# Fitting an antibody to an acidic helical surface

A surface that mixes carboxylates with hydrophobic side chains poses a chemical problem: a binder must cover the greasy parts without stranding charges away from water. Our example is a carrier domain-containing protein from Pseudomonas, and the binder is an antibody Fv. All structures and binding changes here are computed predictions, not observations.

Target: MGLSVVEISVEAKVAYILSEYLGVSCKLESCLRIVEDLNVDSMGVVEIVVLIGEEFDIEVPPDQVARWRSVMDIINTVQDVLRR

Starting Fv: VH: DVQLQESGPSLVKPSQTLSLTCSVTGDTVKVSIWSWIRKFPGNRLEYMGYVFTIRLKRYNPSLKSRISITRDTSKNQYYLDLNSVTTEDTATYYCANRKRGYWGQGTLVTVSA VL: DIVLTQSPATLSVTPGNSVSLSCRASQSIIFAFHWYQQKSHESPRLLIKASLFYYSGIPSRFSGSGSGTDFTLSINSVETEDFGMYFCQQRGLFLHTFGGGTKLEIK

Predicted complex (target, then binder):
């Protein structure tokens, strides 16, 4: 049996992390709002920041976290840090 | 410099609870995910689980009915409790920072009647 | 669960020679893959993160390669300080798994 090599985008990895954190099985759209649509509280944002930092091996900038409104903002933060 | 130090009994009887403490200096327990890992005789490593908050923690399914990992941020410590031990739980136990891959020196725990 | 199979279990080498250690995963590794070294009476230390990053202070004779399911740790010109255990690790989203280890010993 052959095993496949899969390239996984930052968007797909972020969506996976969030779905596992929230306990949902469906793909999360990047336009979803973190508080209003996903019901993430302030502790939840801290937990997500730690998970993102762990899985991507990055330091998530606190000033960007303060401006996060949607899943796309998380994706953009990760992409920006990885380009540096 | 970050230092992790495991402490607890070196000998535990079968059916008892194994309880270990990890004391962290040079880093803050509150801001990181912290792990317990054990090395069996014969050099096999097993990732036991991790803790960040009461809501964000995970245990190896092979241990989940027996294991609890907790933390006390005021003491800058985190803990392992493993219930109902058998001789199969004899191992060197390590605490570790999950992200940075920094481990304590390890403590050998022998489970013997 | 992802199973990591390391080979060989023991590798005997004369200092100065080069070696390669293999780790094969039962499924493609999505997030991160690491190599650890554990010398006698010491705790494991991280050598190579995600095959692309080397930790500070790791000798240049160590290199990692591979992707997907097949990963290799290479040591060019083994030195006496290199003998010990080597473990691969996959870093799944929440729980990690380790390979069974390769013992690098003097021939």
């Amino acid at each position: 049996m052959g095993l496949s090599v899969v390239e996984i985008s930052v968007e797909a990895k972020v969506a996976y992390i969030l779905s596992e954190y929230l306990g949902v099985s469906c793909k999360l759209e990047s336009c979803l709002r973190i508080v209003e649509d996903l019901n993430v509280d302030s502790m939840g944002v801290v937990e997500i920041v730690v998970l993102i930092g762990e899985e991507f091996d990055i330091e998530v900038p606190p000033d960007q976290v303060a401006r996060w409104r949607s899943v796309m903002d998380i994706i953009n933060t990760v992409q920006d840090v990885l380009r540096r | 410099d970050v230092q992790l130090q495991e402490s607890g009994p070196s000998l535990v009887k079968p059916s008892q609870t194994l309880s270990l403490t990890c004391s962290v200096t040079g880093d803050t327990v509150k801001v990181s995910i912290w792990s317990w890992i054990r090395k069996f005789p014969g050099n096999r490593l097993e990732y036991m689980g991790y803790v960040f908050t009461i809501r964000l923690k995970r245990y190896n399914p092979s241990l989940k009915s027996r294991i609890s990992i907790t933390r006390d941020t005021s003491k800058n410590q985190y803990y392992l409790d493993l219930n109902s031990v058998t001789t199969e739980d004899t191992a060197t136990y390590y605490c570790a920072n999950r992200k940075r891959g920094y481990w304590g020196q390890g403590t050998l725990v022998t489970v013997s009647a | 669960d992802i199973v990591l199979t390391q080979s060989p279990a023991t590798l005997s080498v004369t200092p100065g020679n080069s070696v390669s250690l293999s780790c094969r995963a039962s499924q493609s590794i999505i997030f991160a893959f690491h190599w650890y070294q554990q010398k006698s009476h010491e705790s494991p230390r991280l050598l190579i993160k995600a095959s692309l990053f080397y930790y500070s202070g790791i000798p240049s004779r160590f290199s990692g390669s591979g992707s997907g399911t097949d990963f290799t740790l290479s040591i060019n010109s083994v030195e006496t300080e290199d003998f010990g255990m080597y473990f691969c690790q996959q870093r799944g989203l929440f729980l990690h798994t380790f390979g069974g280890g390769t013992k690098l010993e003097i021939k």

Numbering is sequential along each chain. Each mutant is built on the current lead and compared with it.

## 1. Heavy-chain Ile33Phe / light-chain Phe31Tyr

In this variant, the predicted interaction is greatly weakened. Heavy-chain Ile33 originally rests on target Val50 and Glu54, and light-chain Phe31 on target Lys13, Tyr16, Ile17 and Glu55. Both replacements add bulk, but without a reliable pose neither can be blamed.

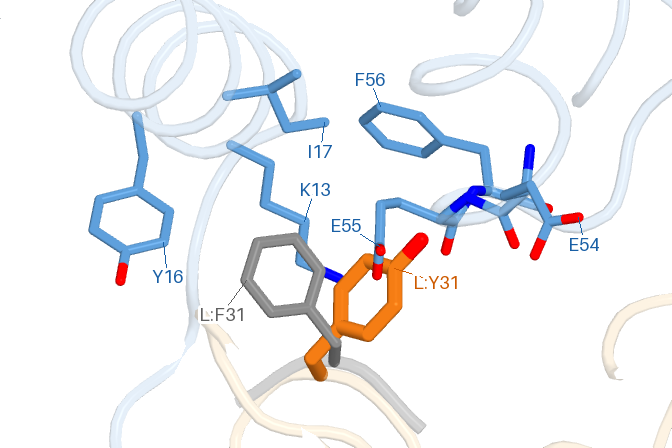
Light-chain Phe31Tyr overlaid on the earlier pose near target Lys13, Tyr16, Ile17 and Glu55, with the old side chain gray, the new orange and the target blue. These views use one predicted model apiece and draw its polar contacts as dashes; only those that persist from model to model count as bonds in the text.

## 2. Heavy-chain Leu56Phe / light-chain Leu93Val

The computed outcome is a strongly destabilized complex. Heavy-chain Leu56 lies against target Glu47 and Leu51, while light-chain Leu93 spans target Tyr16, Ile17, Glu20 and Glu55. Enlarging one or shortening the other could spoil the fit, though the new pose is too uncertain to tell.

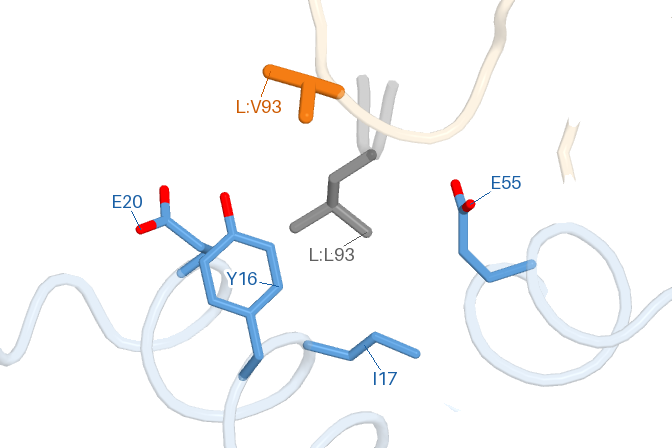
Light-chain Leu93Val overlaid on the earlier pose near target Tyr16, Ile17, Glu20 and Glu55.

## 3. Light-chain Gly92Arg

The model reports impaired binding. Glycine only grazes target Glu55, whereas arginine hydrogen-bonds to target Tyr16 but forms no salt bridge. Perhaps that bond cannot repay the loss of glycine's flexibility.

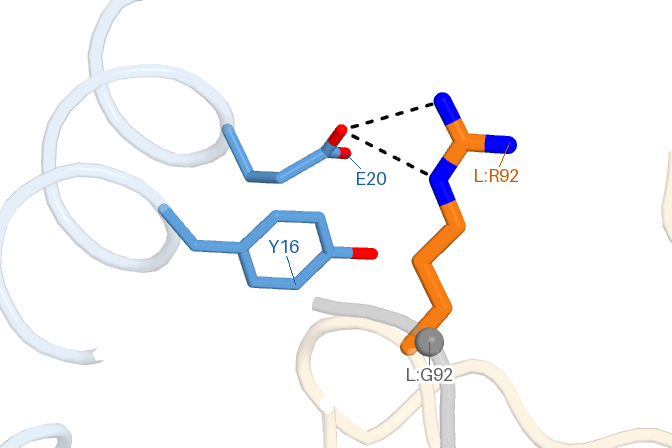
Light-chain Gly92Arg near target Tyr16 and Glu20, with the old binder overlaid on the new pose.

## 4. Heavy-chain Phe52Arg

If this mutation is introduced, binding is expected to weaken. The ring covers target Val46, Glu47 and Val50, and arginine yields no dependable pose. A charged group probably suits the valines poorly, despite the neighboring acid.

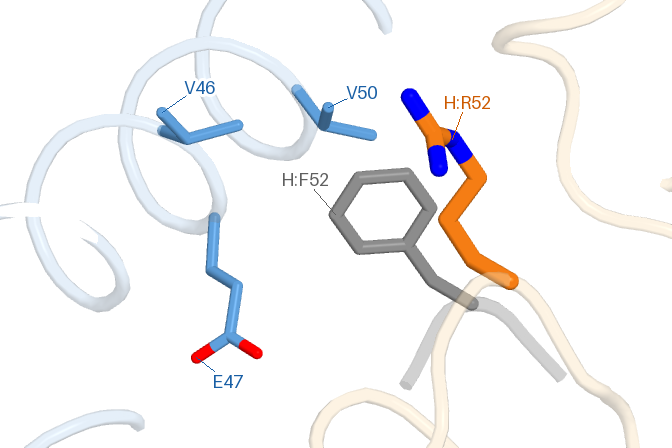
Heavy-chain Phe52Arg near target Val46, Glu47 and Val50.

## 5. Heavy-chain Leu56Val

Here the modelled interaction is weakened. Leucine reaches target Glu47 and Leu51, but valine merely brushes target Tyr21 and Glu47, suggesting it is too short. The binder shifts, gaining some contacts while heavy-chain Ile33 leaves target Val50 and heavy-chain Phe52 leaves target Val46.

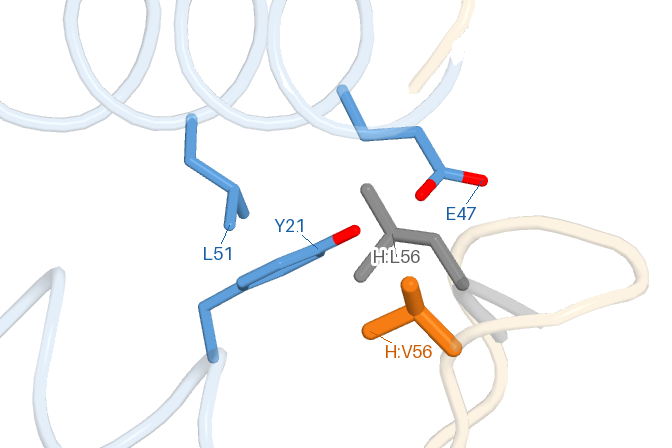
Heavy-chain Leu56Val near target Tyr21, Glu47 and Leu51.

## 6. Heavy-chain Ile33Met / light-chain Leu93Phe

This pair is predicted to destabilize the complex severely. The side chains against target Val50 and Ile17 remain hydrophobic, yet no trustworthy pose emerges. Shape may matter at either position.

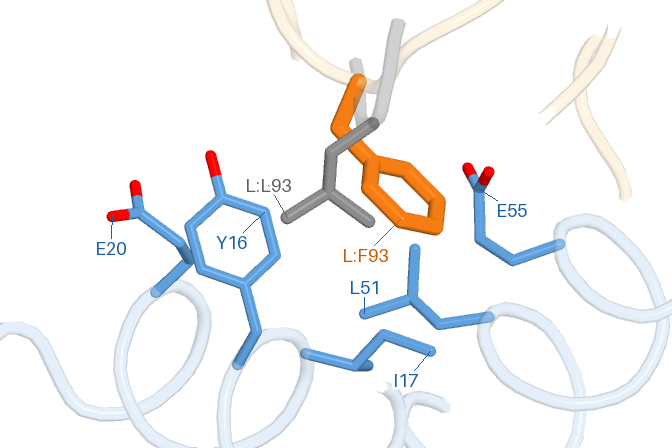
Light-chain Leu93Phe overlaid on the earlier pose near target Tyr16, Ile17, Glu20 and Glu55.

## 7. Light-chain Phe94Thr

The model returns improved binding, and this becomes the current lead. Phenylalanine touches target Glu20 and Leu51; threonine keeps only Glu20, a plausible neighbor for a small polar group. The pose shifts, bringing light-chain Ile29 against target Val5 and forming backbone hydrogen bonds from light-chain Ile29 and Gly66 to target Val6 and Gly2, respectively. Removing the ring may permit this reseating.

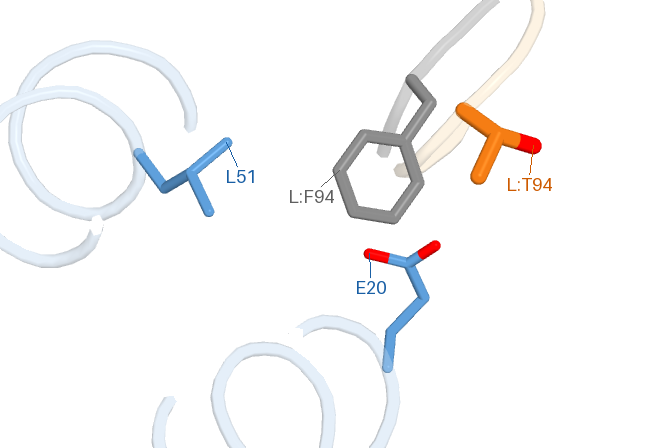
Light-chain Phe94Thr near target Glu20 and Leu51.

## 8. Heavy-chain Phe52Leu

With this mutation, predicted binding weakens. Leucine retains target Glu47 and Val50 but trades Val46 for Leu51, and heavy-chain Arg98 loses its salt bridge to target Glu55. Together with the arginine result, this suggests that the broad ring matters beyond simple hydrophobicity.

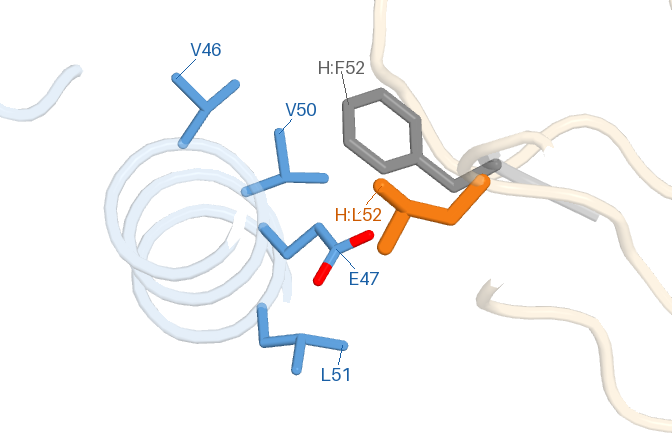
Heavy-chain Phe52Leu near target Val46, Glu47, Val50 and Leu51.

## 9. Heavy-chain Ser32Gln

In this variant, the computed interaction is much weaker. Neither side chain holds a steady contact with the target. Light-chain Ile29 and Gly66 release the target's N-terminal loop, but the contacts leave the size of the penalty unexplained.

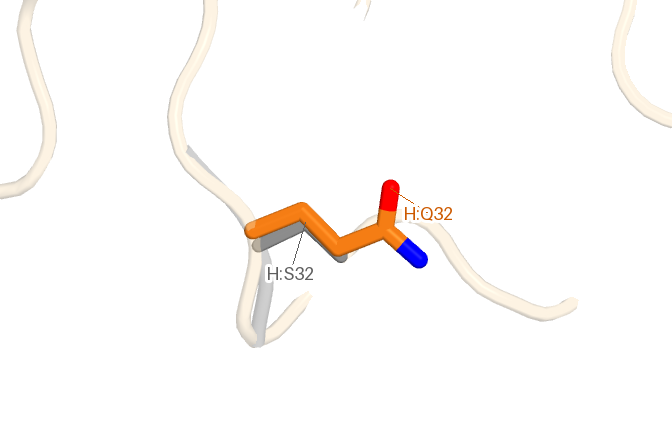
Heavy-chain Ser32Gln, with no target residue close enough to draw.

## 10. Light-chain Leu52Ser

The predicted stability of the complex is essentially unchanged, and the current lead stands. Neither residue steadily engages the target. The same N-terminal contacts disappear, while light-chain Ile30 gains target Lys13, so losing that loop need not be costly.

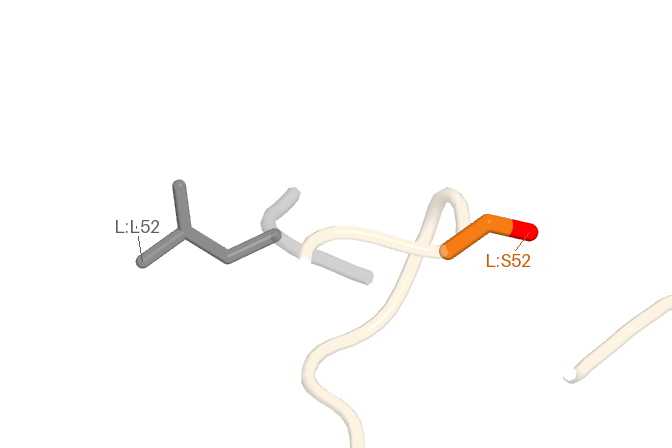
Light-chain Leu52Ser, with the old binder overlaid on the new pose and no target residue nearby.

## 11. Heavy-chain Ser32Gln / light-chain Ala32Ser

Modelled binding is impaired. The glutamine again finds no steady partner, and the light-chain residue exchanges a glancing contact with target Val5 for one with Glu55. The binder moves and heavy-chain Arg98 loses its salt bridge to target Glu55, suggesting an indirect effect.

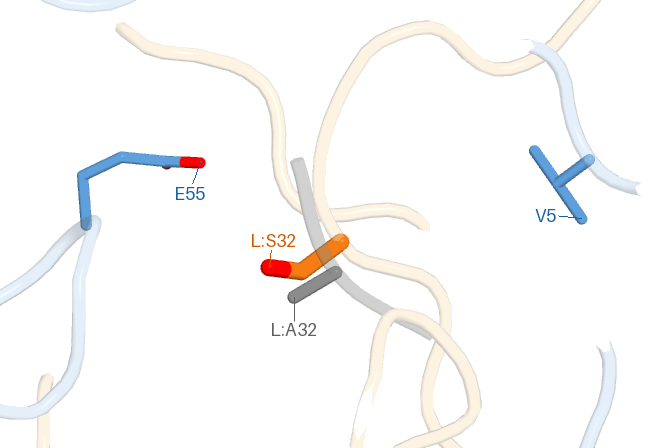
Light-chain Ala32Ser near target Val5 and Glu55.

## 12. Heavy-chain Thr53Arg / light-chain Leu93Phe

If both are introduced, binding is expected to weaken sharply. Heavy-chain Thr53 hydrogen-bonds to target Glu47, and light-chain Leu93 covers target Tyr16 and Ile17. The larger replacements give no credible pose. Crowding is possible, but neither is tested alone.

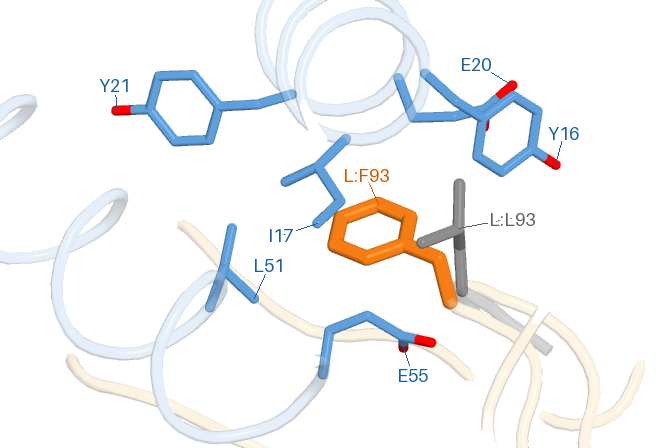
Light-chain Leu93Phe near target Tyr16, Ile17, Glu20, Tyr21, Leu51 and Glu55.

## 13. Heavy-chain Arg100Lys / light-chain Phe53Asn

The predicted interaction is strengthened, and both mutations join the current lead. Lysine gives up arginine's marginal contact with target Glu59, while asparagine skims target Met1 where phenylalanine had no steady partner. Light-chain Phe33 now meets target Leu3. That hydrophobic contact may help, but neither mutation can be credited separately.

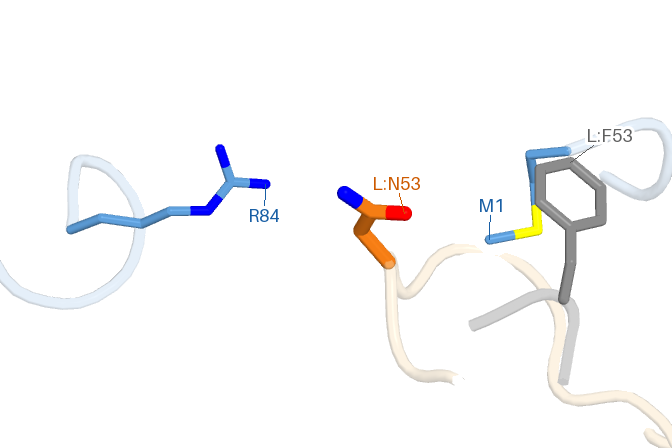
Light-chain Phe53Asn near target Met1 and Arg84, with the old binder overlaid on the new pose.

## 14. Heavy-chain Val31Asn / light-chain Tyr54Leu

This pair leaves the computed stability about the same and is not retained. Heavy-chain position 31 only skirts target Val50 before and after, and light-chain position 54 has no lasting target contact. Contacts with target Leu3, Val5 and Val6 lapse without evident cost.

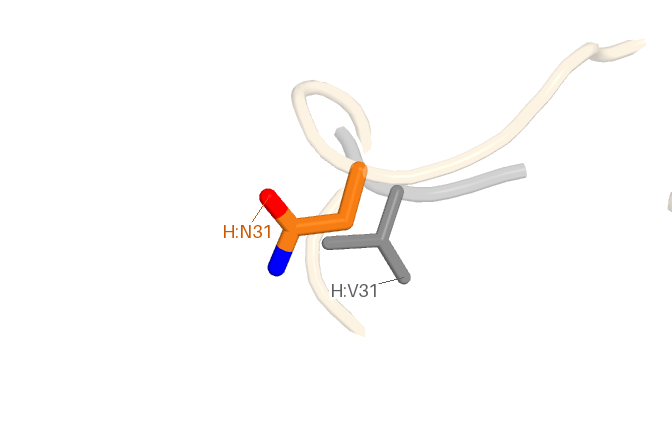
Heavy-chain Val31Asn, with no target residue close enough to draw.

## 15. Heavy-chain Leu56Tyr / light-chain Ile30Phe

The model predicts severely impaired binding. Tyrosine keeps target Leu51 but exchanges Glu47 for Tyr21, while phenylalanine keeps isoleucine's contact with target Ile8. Heavy-chain Arg58 loses a salt bridge to target Glu20, and heavy-chain Phe52 leaves target Val46. Either ring might displace its neighbors.

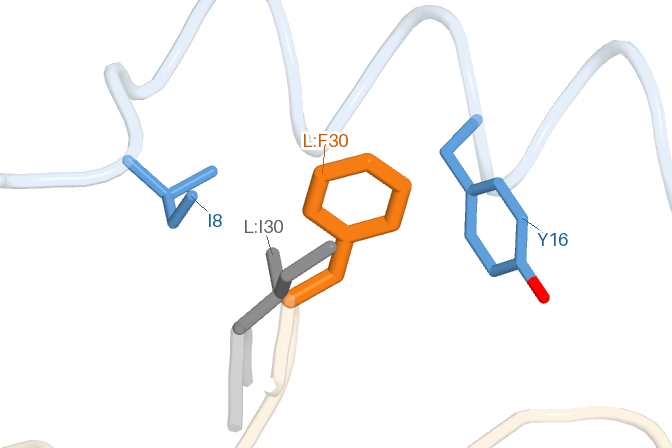
Light-chain Ile30Phe near target Ile8 and Tyr16.

## 16. Heavy-chain Arg55Leu / light-chain Leu52Asn

With these mutations, predicted binding weakens greatly. Heavy-chain Arg55 forms salt bridges with target Asp41 and Glu47 and lies against target Met43; leucine scarcely reaches Glu47. The light-chain change removes a faint contact with target Asp57, and the pose shifts. Lost charge pairing is the likelier cause, although it is not isolated.

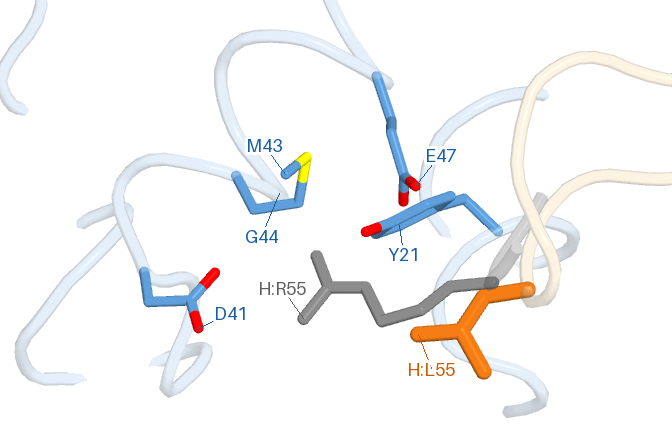
Heavy-chain Arg55Leu near target Tyr21, Asp41, Met43 and Glu47.

## 17. Heavy-chain Lys99Arg / light-chain Leu52Ser

The modelled interaction is strengthened, and both mutations are kept. Like lysine, arginine lies along target Gly53, Glu54 and Asp57 and hydrogen-bonds to the target Ile58 backbone. It loses the hydrogen bond to target Gly53 and moves the salt bridge from target Glu59 to Asp57, which serine, unlike leucine, does not graze. Light-chain Leu52Ser alone was neutral in an earlier lead, hinting at a role for arginine without proving it.

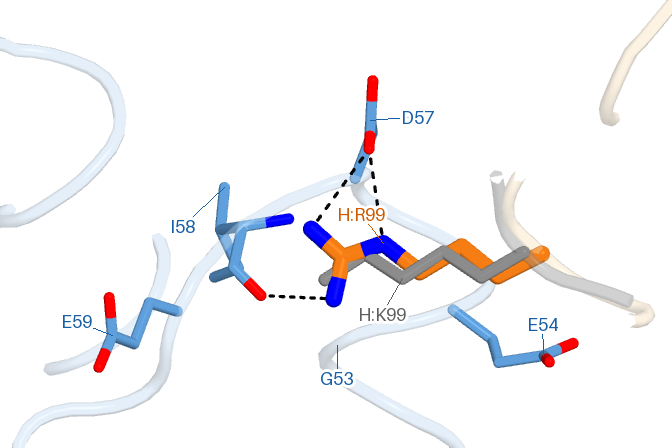
Heavy-chain Lys99Arg near target Gly53, Glu54, Asp57, Ile58 and Glu59.

## What this target asks of a binder

The best design carries heavy-chain Lys99Arg/Arg100Lys and light-chain Leu52Ser/Phe53Asn/Phe94Thr. It has a confidently modelled interface and is predicted to bind far better than the start.

Final Fv: VH: DVQLQESGPSLVKPSQTLSLTCSVTGDTVKVSIWSWIRKFPGNRLEYMGYVFTIRLKRYNPSLKSRISITRDTSKNQYYLDLNSVTTEDTATYYCANRRKGYWGQGTLVTVSA VL: DIVLTQSPATLSVTPGNSVSLSCRASQSIIFAFHWYQQKSHESPRLLIKASSNYYSGIPSRFSGSGSGTDFTLSINSVETEDFGMYFCQQRGLTLHTFGGGTKLEIK

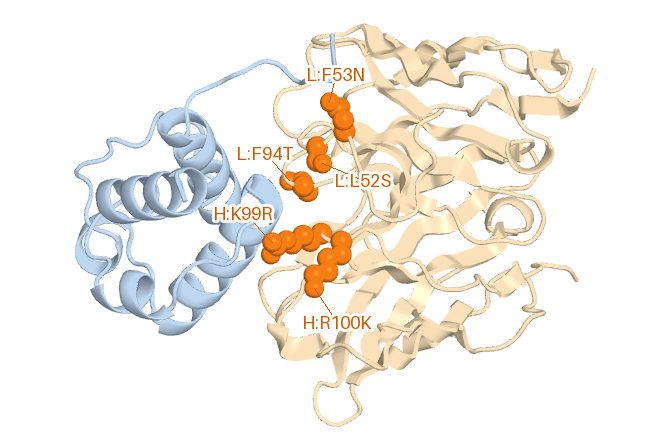
The final complex, with the target pale blue, the binder pale orange and mutated side chains as orange spheres.

The predictions favor positive charges placed to meet particular acids. Heavy-chain Arg55 pairs with target Asp41 and Glu47, heavy-chain Arg58 with target Glu20, and heavy-chain Arg98 with target Glu54 and Glu55. Heavy-chain Arg99 and light-chain Lys49 share target Asp57. Small hydroxyl-bearing side chains also fit: heavy-chain Thr53 hydrogen-bonds to target Glu47, and light-chain Thr94 to target Glu20.

Between the charges, the predictions favor closely fitted hydrophobic groups: heavy-chain Phe52 over target Val46 and Val50, heavy-chain Ile33 beside target Val50, heavy-chain Leu56 against target Leu51, and light-chain Phe31 and Leu93 around target Tyr16. The light chain also holds the target's N-terminal loop, though those contacts appear more dispensable.

The predictions argue against adding arginine merely because acids are near, replacing heavy-chain Phe52, shortening heavy-chain Leu56 or putting glutamine at heavy-chain position 32. New aromatic rings at existing contacts also fare poorly, although that evidence comes only from paired mutations.